Client: The target is a bacterial YokE-like PH domain-containing protein: MILDNVNPNDLFPTEKKGPSVLGIIEYQVQGENEFEGAFIATNERLIMNVDMNGQFYYRSISYNEIEKIDYDGQTIMFKFNIGNVPMHDIKSANVEMFVEYVKQHMIV

The starting design is a 73-residue minibinder: MESLEELKRRVARLLRRGGMPPRKLELMSAYLTREQFERVLREIERGGLSPRNMRRLDYLVSEYLFDEIIRSQ

Modelled complex:
């Protein structure tokens, strides 16, 4: 899918794409509160892509900006230094592998 | 000193000329801080409105919007 993929030319020379998740991201924007989005983990960072009514919004997130990540089997809660981002209705197959991958890279 | 509204209008007119979508300009006005507008202006002054620099500006604006939207939750 477009959201949960990355152009290899947009990665740093030593960067390798890891697992990704695709789902519905919750946050309030001018009367709307749910958007399709993806998180793509790499060996160096987390990349967030959000589709806001046909406009794509990108955020490169350092692992040290993530305070905690939790998964209850349905919802991933990303707890960033600047706020929380829930993701639900996740369409990705290996969510637990993604969460563990992120947790391992938060340890530095 | 330029007022925040004057700064916002100047940056928005430049970005609109460079092709930034009107919806994204509206979100910038609603969510971004003066400091973030000043940074965007500095990047416009440095690199102009070339397609390459507009791509870089789009990434910068998108990162700022994500952060400010999350902070507003």
């Amino acid at each position: 899918m477009i959201l949960d993929n990355v152009n290899p030319n947009d990665l740093f020379p030593t960067e390798k794409k890891g697992p990704s998740v695709l789902g519905i991201i919750e946050y309030q924007v001018q009367g709307e509160n749910e958007f399709e989005g993806a998180f793509i983990a790499t060996n160096e960072r987390l990349i967030m892509n959000v589709d806001m009514n046909g406009q794509f919004y990108y955020r490169s997130i350092s692992y040290n900006e993530i305070e905690k990540i939790d998964y209850d089997g349905q919802t991933i809660m990303f707890k960033f230094n600047i706020g929380n981002v829930p993701m639900h209705d996740i369409k990705s197959a290996n969510v637990e592998m993604f969460v563990e991958y992120v947790k391992q890279h938060m340890i530095v | 000193m330029e007022s925040l509204e004057e700064l916002k209008r100047r940056v928005a007119r430049l970005l609109r000329r460079g092709g930034m979508p009107p919806r994204k300009l509206e979100l910038m006005s609603a969510y971004l801080t003066r400091e973030q507008f000043e940074r965007v202006l500095r990047e416009i002054e440095r690199g102009g409105l070339s397609p390459r620099n507009m791509r870089r500006l789009d990434y910068l604006v998108s990162e700022y919007l994500f952060d400010e939207i999350i902070r507003s939750q």

Where do they meet?

Consultant: Mostly on the target's strands. The binder's fourth helix lies across target Tyr27, Val29, Met48, Tyr57, Arg59 and Val85 and reaches Ile82 in a loop, while its second helix meets target Gln30 and Tyr57. All structures and outcomes here come from computation, not from experiment. Each trial mutates the incumbent, the best binder so far.

Client: The first trial changes glutamate 63 to asparagine, phenylalanine 66 to tyrosine and isoleucine 70 to glutamine. What happens?

Consultant: Glu63 rests on target Arg59, Phe66 on Met48 and Arg59, and Ile70 on Tyr27, Ile82, Gly83 and Val85. The set is predicted to destabilize the complex greatly, leaving no reliable pose. Adding polar groups to a greasy patch may be costly, but the effects cannot be separated.

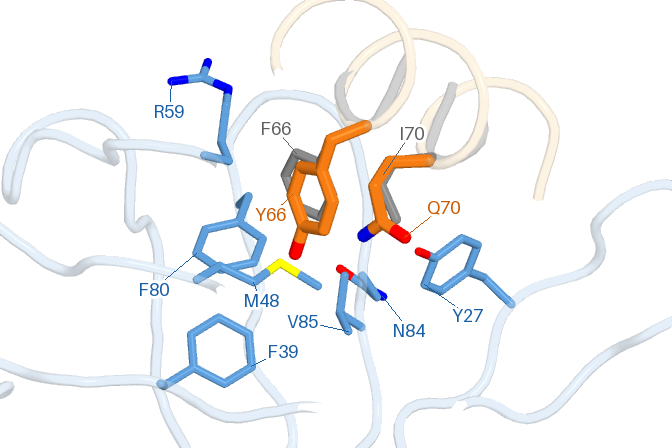
Phenylalanine 66 to tyrosine and isoleucine 70 to glutamine, overlaid on the earlier pose, with old side chains gray, new ones orange and target residues, including Tyr27 and Met48, blue. The close-ups each come from a single predicted structure, whose polar contacts are dashed; a bond that most other predictions lack is treated as absent in the text.

Client: What about arginine 23 to leucine, glutamate 63 to leucine and isoleucine 69 to valine?

Consultant: Arg23 hydrogen-bonds to target Gln30, Glu63 touches target Arg59, and Ile69 covers target Tyr27 and Val29. Predicted affinity is far lower, and the binder's placement is uncertain. Lost polar contacts and reduced packing could both contribute.

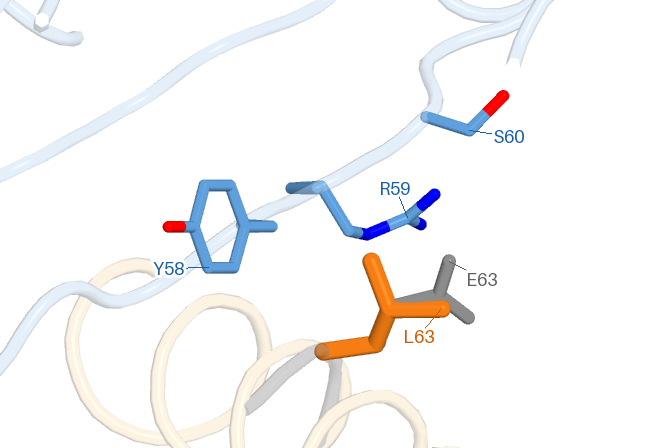
Glutamate 63 to leucine, overlaid on the earlier pose near target Tyr58, Arg59 and Ser60.

Client: And leucine 27 to lysine alone?

Consultant: Leu27 lies against target Gln30 and Tyr57. The mutation is predicted to be about neutral, so the incumbent stays. Lys27 shifts to target Val29 and Met52, while target Gln30 gains a contact with binder Tyr31 and loses its bond to binder Arg23. These exchanges may cancel.

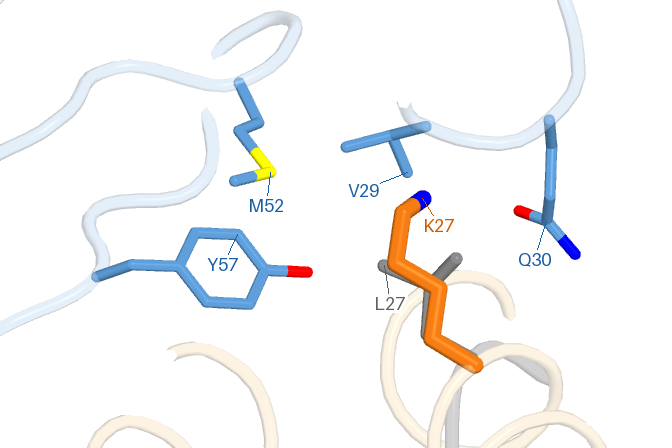
Leucine 27 to lysine, with target Val29, Gln30, Met52 and Tyr57.

Client: How does isoleucine 70 to leucine fare?

Consultant: Ile70 sits among target Tyr27, Ile82, Gly83 and Val85. The swap is predicted to improve binding greatly, and this design becomes the incumbent. Leu70 keeps those contacts except Tyr27. Binder Glu63 gains a hydrogen bond to the target's Ser60 backbone, and the binder's Leu65 backbone gains one to target Tyr27, although Arg23 loses its bond to target Gln30. Moving the side chain's branch outward probably lets the helix settle better.

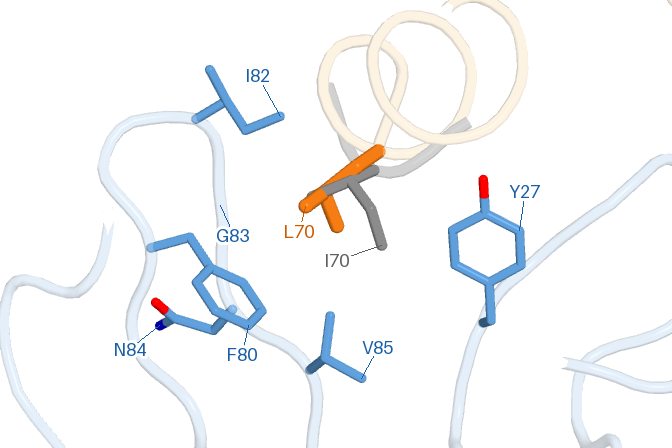
Isoleucine 70 to leucine, with target Tyr27, Ile82, Gly83 and Val85.

Client: Then leucine 70 to serine?

Consultant: Leu70 covers target Ile82, Gly83 and Val85. Serine is predicted to be strongly deleterious, with no dependable pose. It is presumably too small and polar for this patch.

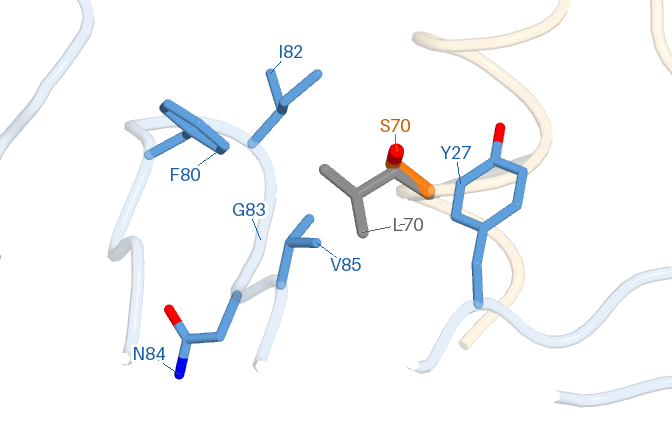
Leucine 70 to serine, overlaid on the earlier pose near target Ile82, Gly83 and Val85.

Client: What does isoleucine 69 to leucine do?

Consultant: Ile69 contacts target Tyr27 and Val29. Predicted affinity is lower. Leu69 reaches the same partners, but the bond from the binder's Leu65 backbone to target Tyr27 disappears. Isoleucine's shape seems to fit better here, unlike at position 70.

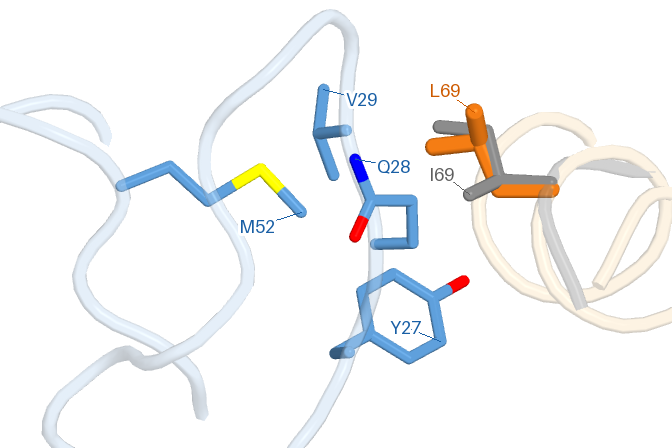
Isoleucine 69 to leucine, with target Tyr27 and Val29.

Client: And leucine 70 to valine?

Consultant: Leu70 again starts on target Ile82, Gly83 and Val85. Valine is predicted to impair binding. It keeps those partners and adds target Tyr27, binder Phe66 gains target Phe80 and Ile82, and Arg23 regains target Gln30. However, Glu63 loses its bond to target Ser60, and the binder's Leu65 and Phe66 backbones lose theirs to target Tyr27. Like isoleucine, valine branches close to the backbone, which may seat the helix less well despite the added contacts.

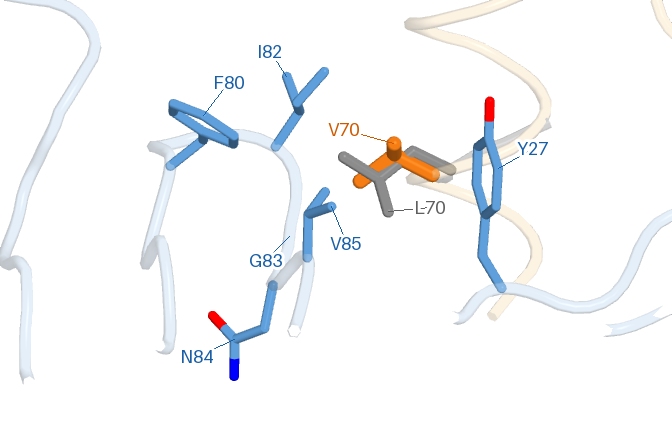
Leucine 70 to valine, with target Tyr27, Phe80, Ile82 and Val85.

Client: Suppose we combine arginine 23 to tyrosine, aspartate 67 to glutamate and isoleucine 69 to leucine.

Consultant: In the incumbent, Arg23 touches target Asn53, Asp67 forms a salt bridge with target Arg59 and touches Ile82, and Ile69 meets target Tyr27 and Val29. The combination is predicted to destabilize the complex severely, and its geometry is unresolved. Leu69 is already unfavorable alone, and the longer acid may also strain the salt bridge.

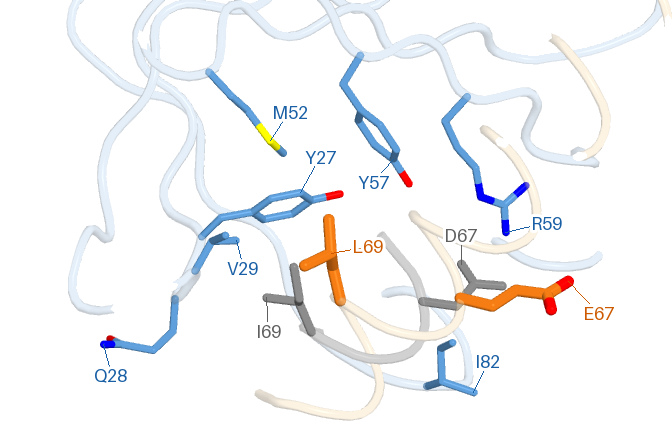
Isoleucine 69 to leucine and aspartate 67 to glutamate, with target Tyr27, Val29, Arg59 and Ile82.

Client: What about alanine 30 to glutamine?

Consultant: Binder Ala30 only grazes target Gln30. Predicted affinity is essentially unchanged, so alanine stays. The glutamine also just brushes that residue, although binder Arg23 regains its bond there. Position 30 seems too peripheral to matter much.

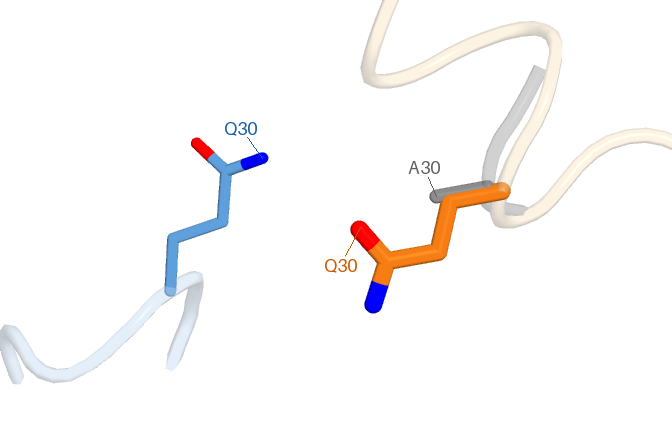
Alanine 30 to glutamine, beside target Gln30.

Client: And aspartate 67 to leucine?

Consultant: Asp67 pairs with target Arg59 and leans on Ile82. The mutation is predicted to be highly deleterious, and no trustworthy pose emerges. Leucine could suit target Ile82 but cannot form a salt bridge, which suggests that the charge matters.

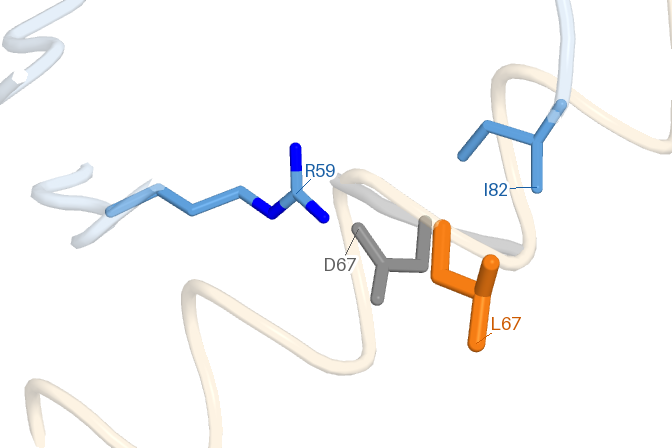
Aspartate 67 to leucine, with target Arg59 and Ile82.

Client: How about glutamate 63 to methionine?

Consultant: Glu63 lies along target Arg59 and hydrogen-bonds to the Ser60 backbone. Predicted affinity is much lower. Met63 preserves the packing but not the bond, so the carboxylate probably supplies something that similar length cannot.

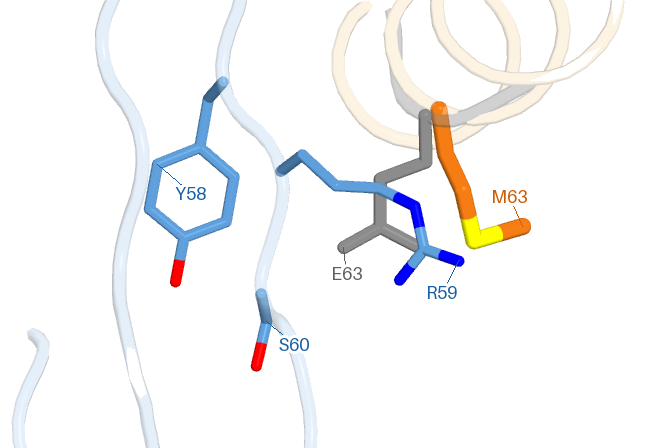
Glutamate 63 to methionine, with target Tyr58, Arg59 and Ser60.

Client: Next is leucine 27 to valine, with aspartate 67 to glutamate and glutamine 73 to arginine.

Consultant: Leu27 touches target Gln30 and Tyr57, Asp67 engages target Arg59 and Ile82, and Gln73 rests on target Gln28 and bonds to its backbone. The trio is predicted to impair binding greatly, with no clear placement. Glu67 appears in another poor combination, which makes it suspect, but it is not isolated.

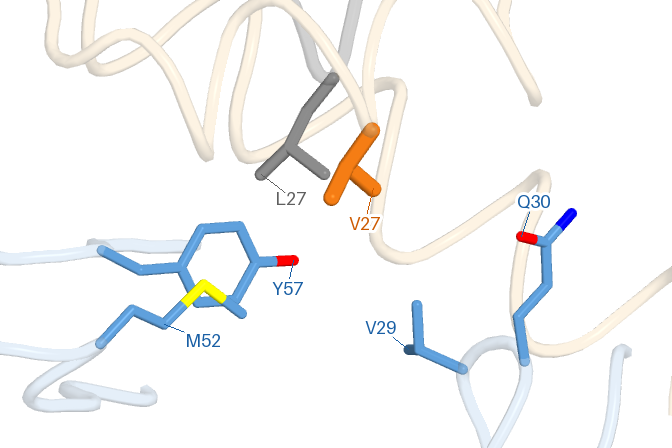
Leucine 27 to valine, with target Val29, Gln30, Met52 and Tyr57.

Client: What happens with glutamate 63 to aspartate?

Consultant: Glu63 spans target Arg59 to reach the Ser60 backbone. Aspartate is predicted to destabilize the complex strongly. Asp63 still touches target Arg59 and even forms a salt bridge with it, and binder Tyr59 gains packing against target Asp10, but the Ser60 bond is gone. Taken with methionine, this suggests that the position needs both reach and a good hydrogen-bond acceptor.

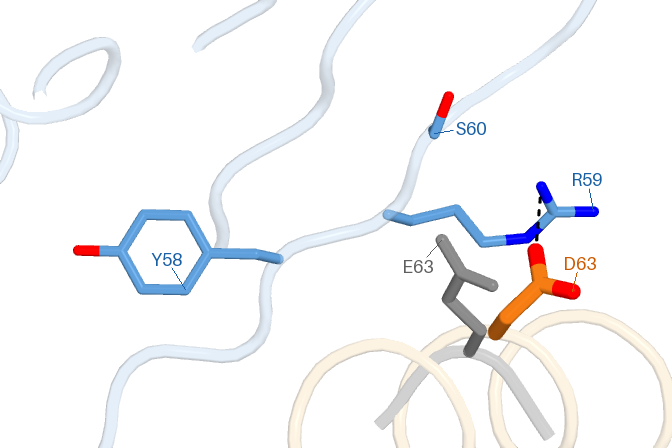
Glutamate 63 to aspartate, with target Tyr58, Arg59 and Ser60.

Client: And arginine 55 to phenylalanine, phenylalanine 66 to isoleucine and arginine 71 to glutamine?

Consultant: Arg55 forms a salt bridge with target Asp10. Phe66 contacts target Tyr27, Met48, Arg59 and Val85, its backbone bonding to Tyr27, and Arg71 touches target Ile82. Predicted affinity is far lower, without a credible pose. Removing the arginines may cost charge pairing and packing, though no single mutation can be blamed.

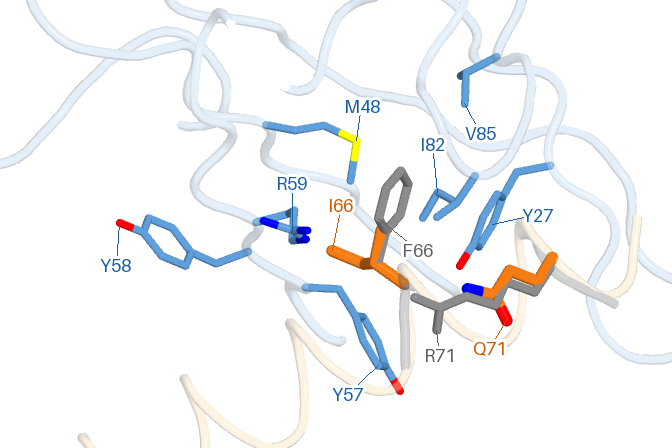
Phenylalanine 66 to isoleucine and arginine 71 to glutamine, overlaid on the earlier pose near target Met48, Arg59 and Ile82.

Client: What about isoleucine 69 to histidine?

Consultant: Ile69 nestles against target Tyr27 and Val29. Histidine is predicted to be very deleterious, and the binder cannot be placed reliably. A flat, polar ring probably matches this hydrophobic spot poorly.

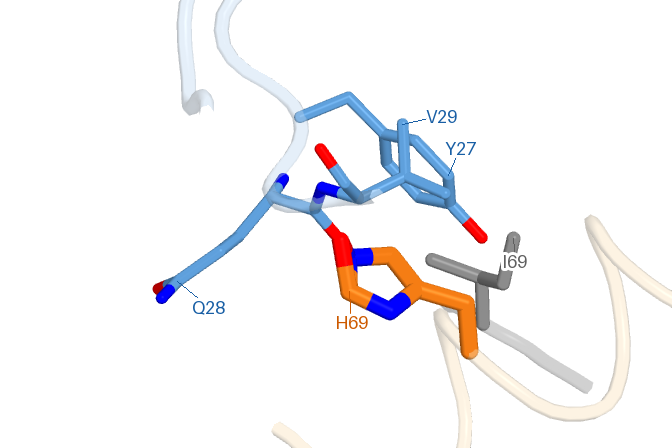
Isoleucine 69 to histidine, with target Tyr27, Gln28 and Val29.

Client: How does leucine 27 to lysine fare now that Leu70 is present?

Consultant: Leu27 still touches target Gln30 and Tyr57. This time lysine is predicted to impair binding. It contacts target Val29 and Tyr57, which does not clearly explain the decline. A mutation that is neutral in one background need not be so in another.

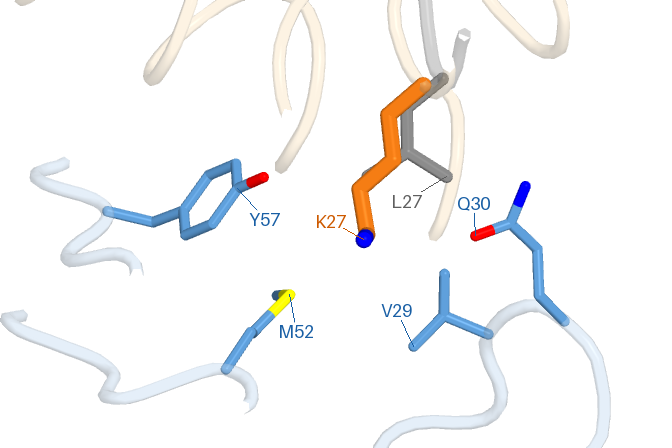
Leucine 27 to lysine, with target Val29, Gln30 and Tyr57.

Client: What about lysine 24 to arginine, tyrosine 59 to lysine and phenylalanine 66 to isoleucine?

Consultant: Lys24 bonds to the target's Phe56 backbone and lies on Tyr57. Binder Tyr59 bonds to target Asp10 and touches Tyr58, while Phe66 meets target Tyr27, Met48, Arg59 and Val85. The set is predicted to stabilize the complex greatly, and all three mutations join the incumbent.

Arg24 keeps lysine's contacts and adds a hydrogen bond to target Gln55. Lys59 hardly reaches target Asp10, and Ile66 sits on target Met48, Tyr57 and Arg59. Binder Arg23 now bonds to target Gln30, Ser62 bonds to the target's Tyr58 backbone, and Asp67 adds packing against target Arg59. Leu27 loses target Gln30, and Leu65 its bond to target Tyr27. The richer hydrogen bonding may explain the gain, but credit belongs to the set, especially as Ile66 also occurs in a poor combination.

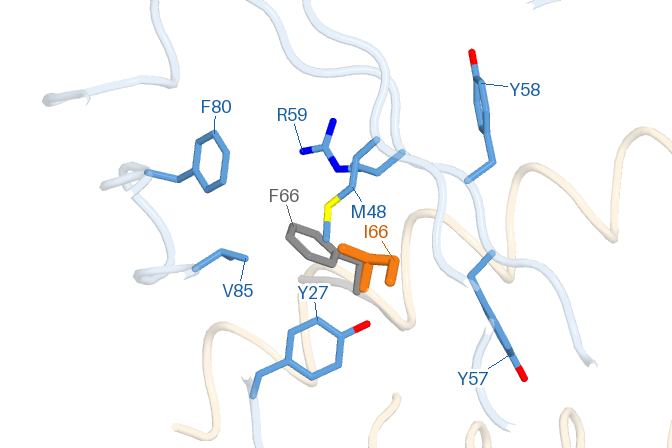
Phenylalanine 66 to isoleucine, with target Tyr27, Met48, Tyr57 and Arg59.

Client: And leucine 65 to tyrosine, isoleucine 66 to leucine and leucine 70 to phenylalanine?

Consultant: Leu65 touches target Tyr57, Ile66 meets target Met48, Tyr57 and Arg59, and Leu70 now covers target Tyr27, Ile82 and Val85. Predicted affinity is much lower, with no convincing pose. The added aromatic rings may crowd a closely fitted helix face.

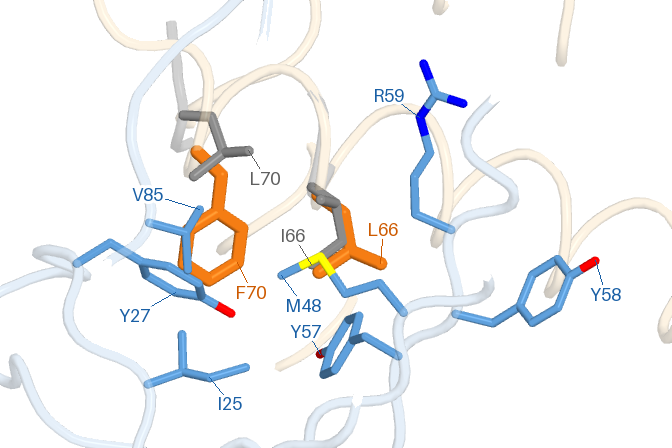
Leucine 70 to phenylalanine and isoleucine 66 to leucine, overlaid on the earlier pose near target Tyr27, Met48 and Val85.

Client: Which design is best overall?

Consultant: The one carrying Arg24, Lys59, Ile66 and Leu70, whose predicted affinity is far higher than the starting design's: MESLEELKRRVARLLRRGGMPPRRLELMSAYLTREQFERVLREIERGGLSPRNMRRLDKLVSEYLIDEILRSQ

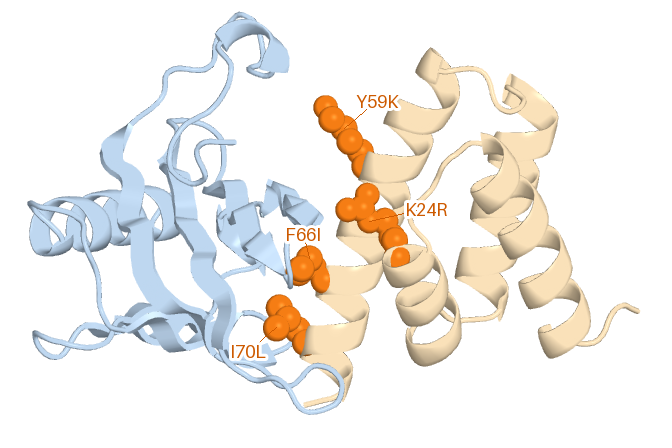
The final complex, with the target pale blue, the binder pale orange and side chains that differ from the start as orange spheres.

Client: So what does this target want from a binder?

Consultant: The predictions favor a helix with closely fitted aliphatic side chains: leucine at 70 against target Ile82 and Val85, and isoleucine at 69 against target Tyr27 and Val29. Beside them they favor two acids, Glu63 reaching the target's Ser60 backbone and Asp67 pairing with target Arg59. Binder Arg24, Leu65 and Ile66 gather around target Tyr57, though Arg24 and Ile66 are supported only as a set with Lys59.

They argue against polar residues at 69 or 70, a shorter or nonpolar side chain at 63, loss of the acid at 67 and, less certainly, aromatic bulk at 65 and 70. Even leucine and isoleucine need to be chosen position by position.